User: The target is Cytoglobin-1 from Pectinidae: MGNVPGHCLGRNRNRLSSYLTPAEKIILRTTLELIKDDLHDLGVIVFVRFFETEPKLKRLFPKIVRVNENNELELEMDGEMLRKHGHNVMHTLGGAIENMEESDFMNTVIIAIGSTHVRRKVKGKMLYHLWPSLDYGLRDVLQERYTREVAAAWKKLFYYTINQMRRGMKASKFGINKATDV

The starting nanobody is: EVQLVESGGGVVQPGGSLRLSCAASGFTIEDYAMYWYRQAAGIERELIASILAPDIIYYVDSVKGRFTISRDNSENTMYLQMNSLRAEDTGLYYCARNLFRLEDPNLFGVLKFLYWGQGTLVTVSS

Co-folded model of the target and the binder:
């Protein structure tokens, strides 16, 4: 076995359970349990904040935005689609925590979810812009329990999840061009 | 109304091949994550493969390189091509479907709440 020393010490960035430290796992599981009943409301908070800070990105979500009488994009604040989309995002993150010990399978599912985003003209790098809004929403719900360590663990989970979704976005683009590439 | 019907099981010698089919009705298979599980005697069902899109496929290590999952959306049927079969592959093989559509994901309970077929028996005997 020619590569033993270097490979035994590295974390596998494509396996959440190996990527997270034991302390980070405990933090994520504990805080998820505290917010599980609020995930729907948290998702709404996150997306409302996101569109307040990134208003030009509203065009990427035509099902939750309308054109008002001034020809401006406006959120459907009580819209079912806003709540559904926010719920789906938070359930992806929560499910990643729940299934972290099944990392290879869970990655496959998250990659598949990412592949559904290609037709919405979402660029992979845009997904990272959601973090400040997620950070805001987590702080709002967890209050003083949202310490620097908690925020760091959730950020690590978030970036891991986005990285896996981007693998699916790349795979879907390859499949769309399959006839020209093969 | 959701139904999954497995077929193609049988008796085969070690090193042989079988192709399992899972015919689906009541839903469109391309909209869902689809799974193969197997169950040896006295053991709980274990996930062995899943297909979520044509090029997004998962295998457990014990079957990688030997088994190939695929689906034919026009026939609404999933397949498992099993090559280089071993005695340890003996068991009842089930196909399964998630409760959620990929367009509306919910990863809570992604492995807990599945629709199941009846199973098809694979026996690898020396």
């Amino acid at each position: 076995m020619g590569n033993v020393p270097g490979h035994c010490l590295g974390r596998n960035r494509n396996r959440l359970s190996s990527y997270l430290t034991p302390a980070e796992k405990i933090i994520l599981r504990t805080t998820l349990e505290l917010i599980k009943d609020d995930l729907h409301d948290l998702g709404v908070i996150v997306f409302v904040r996101f569109f307040e800070t990134e208003p030009k990105l509203k065009r990427l979500f035509p099902k939750i935005v309308r054109v008002n009488e001034n020809n401006e994009l406006e959120l459907e604040m009580d819209g079912e689609m806003l709540r559904k989309h926010g719920h789906n995002v938070m359930h992806t993150l929560g499910g990643a925590i729940e299934n972290m010990e099944e990392s290879d399978f869970m990655n496959t599912v998250i990659i598949a979810i990412g592949s559904t985003h290609v037709r919405r003209k979402v660029k992979g790098k845009m997904l990272y812009h959601l973090w400040p809004s997620l950070d805001y929403g987590l702080r709002d719900v967890l209050q003083e329990r949202y310490t620097r360590e908690v925020a760091a663990a959730w950020k690590k989970l978030f970036y891991y999840t986005i990285n896996q979704m981007r693998r699916g976005m790349k795979a879907s683009k390859f499949g769309i061009n399959k006839a020209t590439d093969v | 109304e959701v139904q999954l019907v497995e077929s193609g099981g049988g008796v085969v010698q070690p090193g042989g091949s079988l192709r399992l089919s899972c015919a689906a009705s009541g839903f469109t298979i391309e909209d869902y994550a689809m799974y193969w599980y197997r169950q040896a005697a006295g053991i709980e069902r274990e996930l062995i493969a899943s297909i979520l899109a044509p090029d997004i496929i998962y295998y457990v290590d014990s079957v990688k390189g030997r088994f190939t999952i695929s689906r034919d959306n026009s026939e609404n049927t999933m397949y498992l091509q099993m090559n280089s079969l071993r005695a340890e592959d003996t068991g009842l093989y089930y196909c399964a479907r998630n409760l959620f559509r990929l367009e509306d994901p919910n990863l809570f309970g992604v492995l807990k709440f599945l629709y199941w077929g009846q199973g098809t028996l694979v026996t690898v005997s020396s």

Every structure and binding effect discussed here is computed, not measured.

Numbering sequentially along each chain, what does P105Q+G109Q do in the binder's CDR3?

Advisor: The starting design has no reliable placement, so neither old residue has assignable contacts. The candidate ranks far better and becomes the incumbent. Both glutamines only graze target N88, so the gain may come from a change in loop shape on removing proline and glycine.

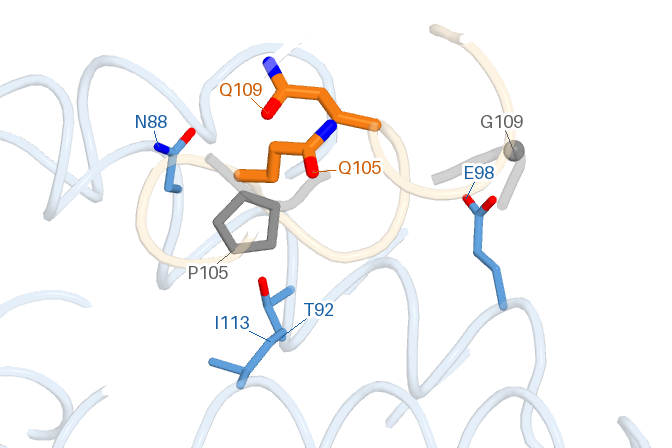
P105Q+G109Q is shown with target N88, T92, E98 and I113, with old side chains gray, new ones orange and target residues blue. Dashes in these pictures mark polar contacts in a single prediction; some don't hold up in repeat predictions, and the text doesn't count them.

User: What about I56Y+Q105I+N106Q?

Advisor: In CDR2, I56 rests against target I111 and A112. Binder Q105 grazes target N88, while binder N106 hydrogen-bonds to it and contacts target H91. The candidate is predicted to bind far worse and has no dependable pose. Tyrosine may crowd the patch, or the longer glutamine may misplace its amide.

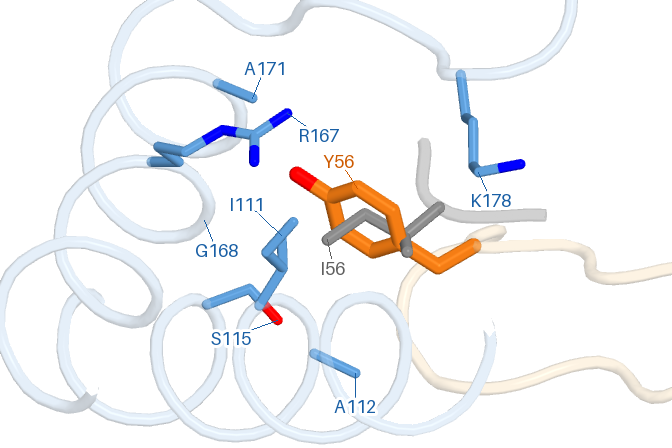
I56Y is shown with target I111, A112, S115 and A171.

User: How does A53G+Q105I+F108N fare?

Advisor: Binder A53 brushes target A112 and S115, binder Q105 skims target N88, and binder F108 lies against target H91, G94, G95 and E98. This candidate ranks better and takes over as incumbent. N108 hydrogen-bonds to the backbone and side chain of target H91, I105 lightly touches target N88 and I113, and G53 has no lasting contact. The polar bonding plausibly helps, though no replacement is isolated.

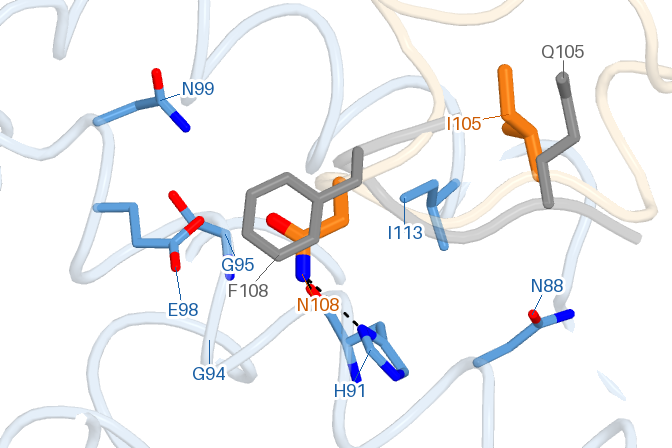
F108N+Q105I is shown with target N88, H91, G95 and I113.

User: And Y58Q+N106S+L111V?

Advisor: Binder Y58 covers target D104, F105 and T108, binder N106 bonds to target N88, and binder L111 leans on target F105. By the model, the candidate is far less likely to bind. It finds no convincing placement, perhaps because smaller side chains cover target F105 poorly and fall short of target N88.

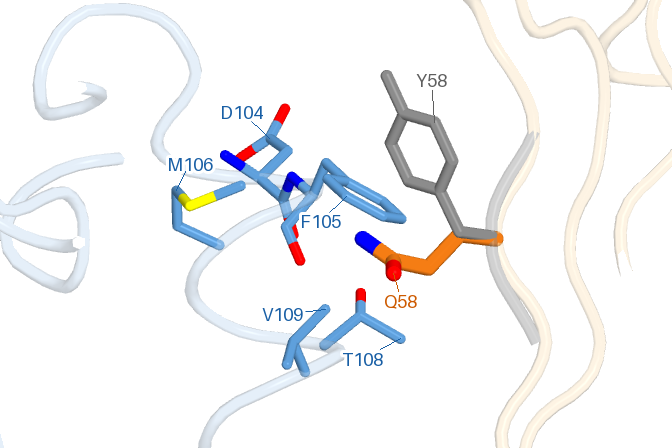
Y58Q is laid onto the earlier pose, with target D104, F105 and T108.

User: What happens with I57T+N106T+N108S?

Advisor: Binder I57 just reaches target T108, while binder N106 and N108 hydrogen-bond to target N88 and H91, respectively. The candidate underperforms in silico, so the incumbent stays. T57 keeps its light contact, but T106 and S108 lack those hydrogen bonds, and neighboring backbone bonds to target N88 and T92 also go. Branched threonine at 106 may unsettle the loop.

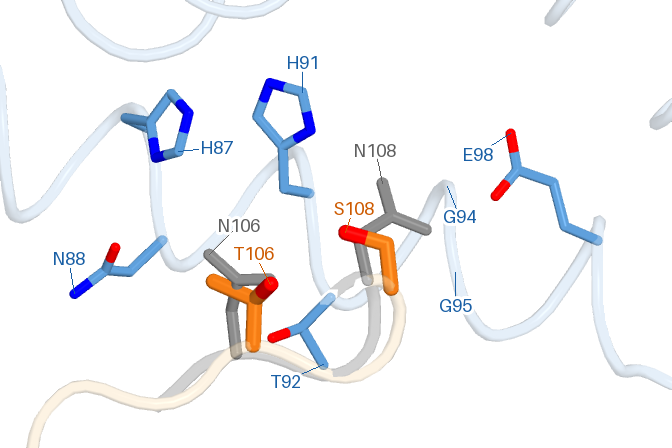
N106T+N108S is shown with target N88, H91, T92 and G95.

User: And I57T+N108S+V110A?

Advisor: I57 and N108 start with the same contacts, and binder V110 sits against target F105 and V109. The combination is computed to be favorable and becomes the incumbent. T57 still grazes target T108, S108 bonds to the backbone of target H91, and A110 keeps valine's partners. Since the previous candidate shares I57T+N108S, the difference lies in keeping N106, gaining A110, or both.

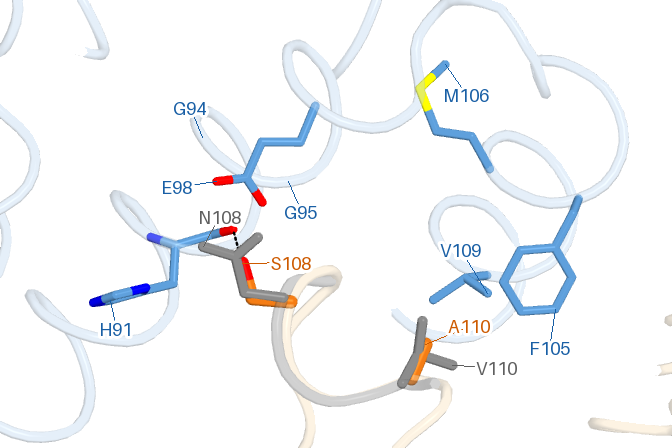
N108S+V110A is shown with target H91, G95, F105 and V109.

User: What does Y35A+L52T+I56T do?

Advisor: Y35, in CDR1, contacts target F105. Binder L52 meets target V109 and A112, and binder I56 meets target T108, I111 and A112. The candidate ranks far worse and cannot be placed reliably. Removing a ring and introducing polar threonines probably leaves this largely hydrophobic helix face poorly matched.

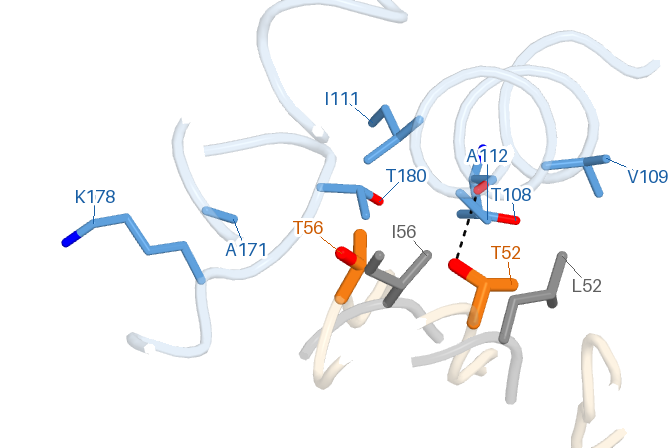
I56T+L52T is shown with target T108, V109, I111 and A112.

User: How about Y58L+L107M+S108N?

Advisor: Binder L107 nestles among target T92, G95, A96, M106, V109 and I110, with a backbone hydrogen bond to that threonine. Binder Y58 covers target D104, F105 and T108, and binder S108 bonds to target H91. Predicted binding is far worse. The nanobody shifts: M107 loses target A96, M106 and the backbone bond, L58 meets target T108 and I111, and N108 makes no steady contact. An earlier incumbent accommodates N108, so the altered shapes at 58 and 107 seem likelier causes.

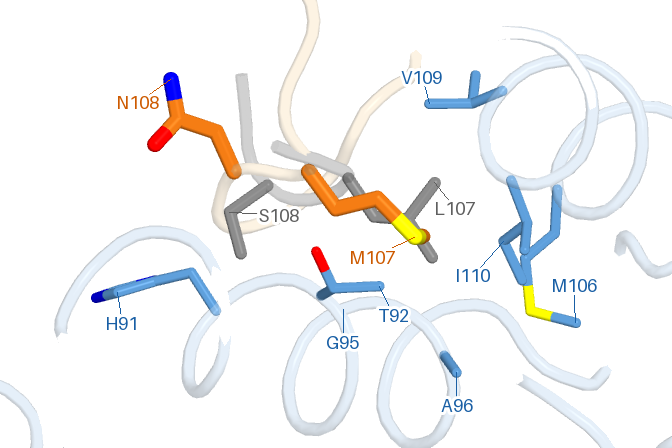
L107M+S108N is shown with target H91, T92, A96, M106 and I110.

User: What comes of L102A+N106S?

Advisor: Binder L102 skims target A112 and T116, while binder N106 bonds to target N88 and contacts target H91 and T92. The pair is computed to be strongly unfavorable. A102 has no steady partner, and S106 touches target N88 and H91 without hydrogen bonding. Backbone bonds involving target R120 and H91 also disappear, suggesting that the old residues help position the loop.

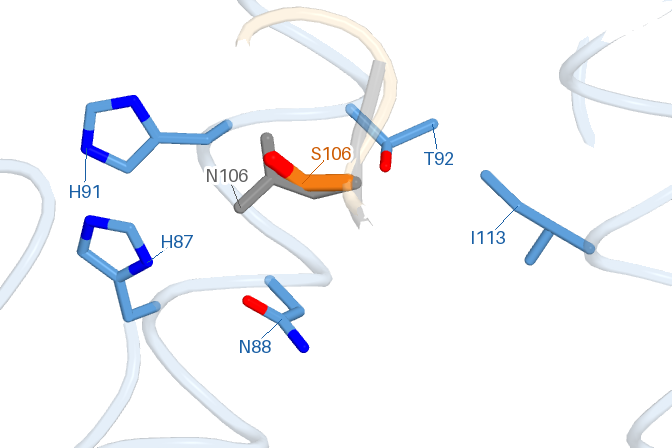
N106S is shown with target H87, N88, H91 and T92.

User: And I56V+Y58N+S108G?

Advisor: Binder I56 contacts target T108, I111 and A112, binder Y58 spans target D104, F105 and T108, and binder S108 bonds to target H91. This candidate ranks worse. V56 keeps the same partners, but N58 loses target F105 and G108 loses the hydrogen bond. The missing ring or hydroxyl may explain the drop.

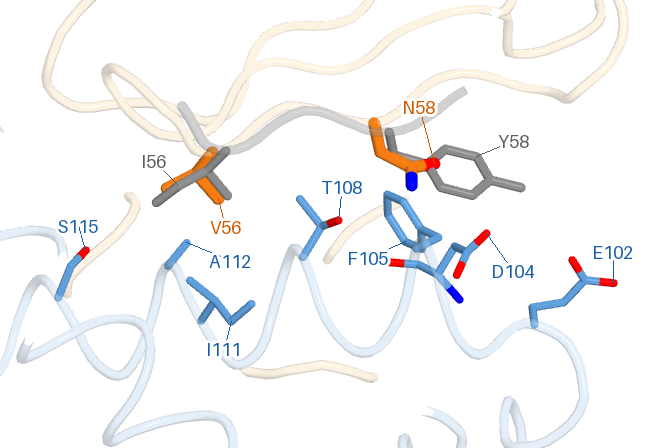
I56V+Y58N is shown with target D104, F105, T108 and I111.

User: What about G53A+P54V+I105P?

Advisor: Binder G53 and P54 have no persistent contacts, and binder I105 rests on target I113. The model makes this candidate less likely to bind. In a shifted pose, V54 reaches target I176, A53 and P105 lack steady partners, and binder I56 leaves target I111 and A112. Removing one proline and adding another may reshape both loops.

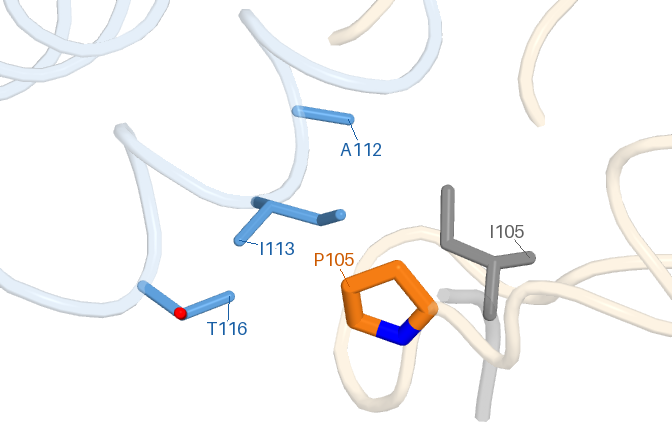
I105P is shown with target A112, I113 and T116, the old binder laid onto the new pose.

User: How does L102N+E103Y+N106Q compare?

Advisor: Binder E103 forms a salt bridge with target R119 and a backbone hydrogen bond with target R120. Binder L102 brushes target A112 and T116, and binder N106 bonds to target N88. The candidate underperforms by a wide margin in silico, with no trustworthy pose. Losing the charge pair is a plausible cause, although N106Q also appears in an earlier candidate that cannot be placed.

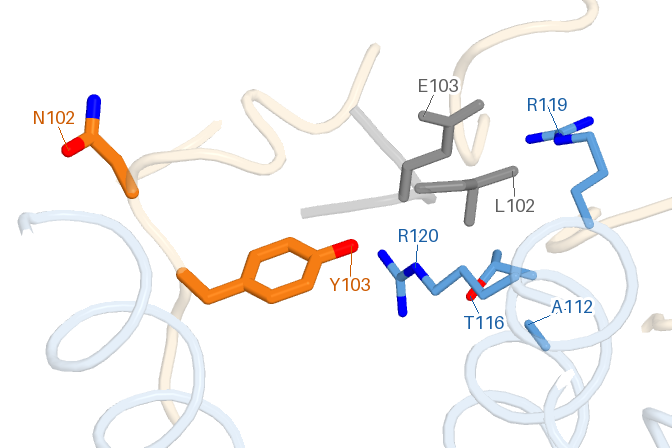
E103Y+L102N is laid onto the earlier pose, with target A112, T116, R119 and R120.

User: And Y58N+L107E?

Advisor: Binder Y58 lies over target F105 and its neighbors, and binder L107 fills the hollow lined by target A96, M106, V109 and I110. The candidate is predicted to bind far worse, and no reliable pose emerges. Y58N appears earlier with a milder loss, which suggests that putting a charge in this nonpolar hollow is especially costly.

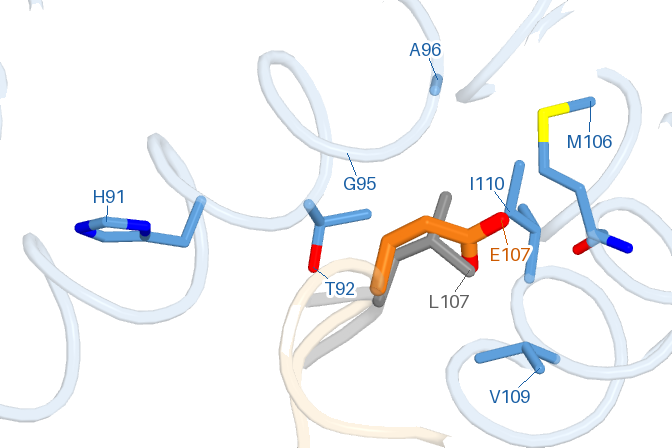
L107E is shown with target T92, A96, M106, V109 and I110.

User: What does L102A+N106T give?

Advisor: Binder L102 grazes target A112 and T116, and binder N106 bonds to target N88 beside H91 and T92. It ranks far worse than the incumbent. A102 loses its contacts, T106 makes no hydrogen bond, and binder S108 loses its bond to target H91. Threonine, like serine, seems unable to stand in for the amide, but both of those candidates carry L102A, which may share the blame.

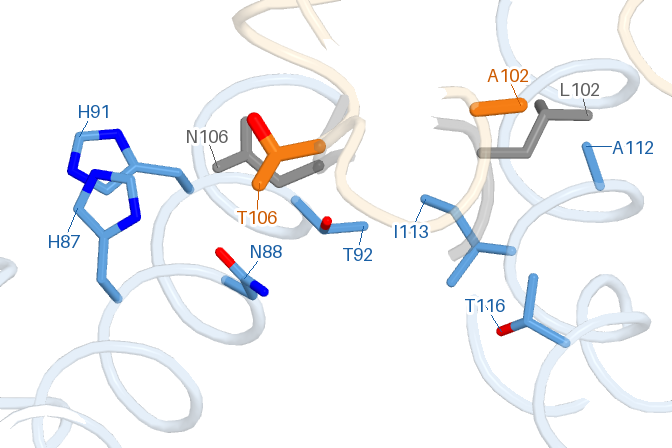
N106T+L102A is shown with target N88, H91, T92, A112 and T116.

User: What about L102Q+I105Y?

Advisor: Binder L102 lightly meets target A112 and T116, and binder I105 lies against target I113. These replacements are computed to be highly unfavorable. Y105 still contacts target I113 and Q102 grazes target A112, S115 and T116, but the pose moves, costing CDR2 contacts with target F105, V109 and A112. The contacts at the replaced positions do not explain so large a drop.

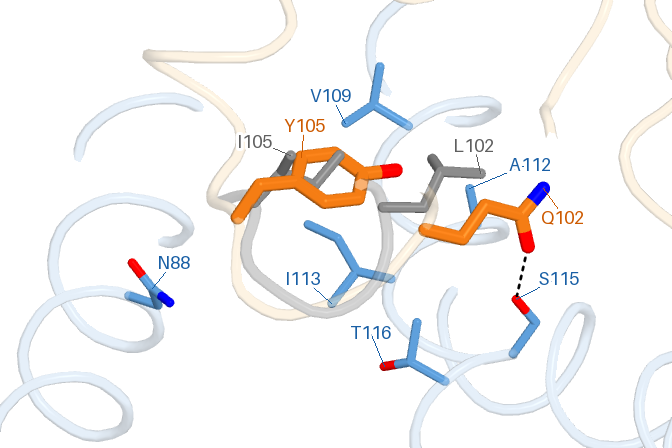
I105Y+L102Q is shown with target A112, I113, S115 and T116.

User: Which design is best overall, and what does this target want?

Advisor: The best carries A53G+I57T+P105I+F108S+G109Q+V110A and ranks far better than the start, with moderate confidence in its predicted interface. Its sequence is: EVQLVESGGGVVQPGGSLRLSCAASGFTIEDYAMYWYRQAAGIERELIASILGPDITYYVDSVKGRFTISRDNSENTMYLQMNSLRAEDTGLYYCARNLFRLEDINLSQALKFLYWGQGTLVTVSS

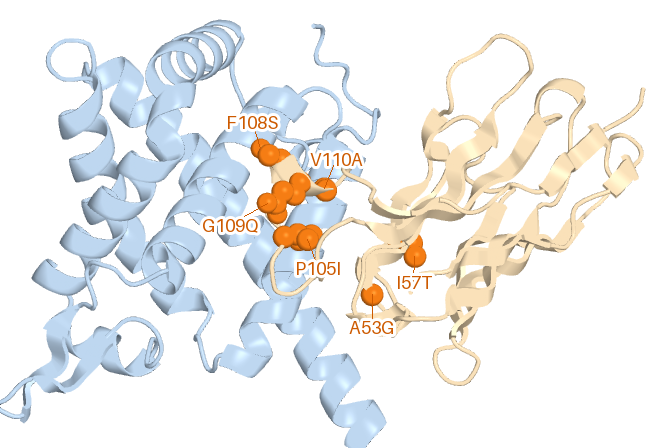
The final complex shows the target in pale blue and the binder in pale orange, with side chains differing from the start as orange spheres.

The predictions favor a CDR3 that combines a hydrophobic anchor with polar contacts. Binder L107 fills the hollow around target A96, M106, V109 and I110. Beside it, the amide of binder N106 bonds to target N88, and a small polar residue at binder 108 bonds to target H91. The binder's acidic E103 and D104 pair with target R119 and K84, while its aliphatic I105 meets target I113.

They also favor aromatic and nonpolar cover for target F105, supplied by binder Y35, Y58, A110, L111 and framework L47, with aliphatic binder L52 and I56 around target V109, I111 and A112.

Because the replacements come in groups, the cautions are inferences. In the binder, the predictions argue against charging position 107, replacing N106 or L102, removing the acid at 103, putting proline or tyrosine at 105, stripping the rings from 35 and 58, and making 52 and 56 polar.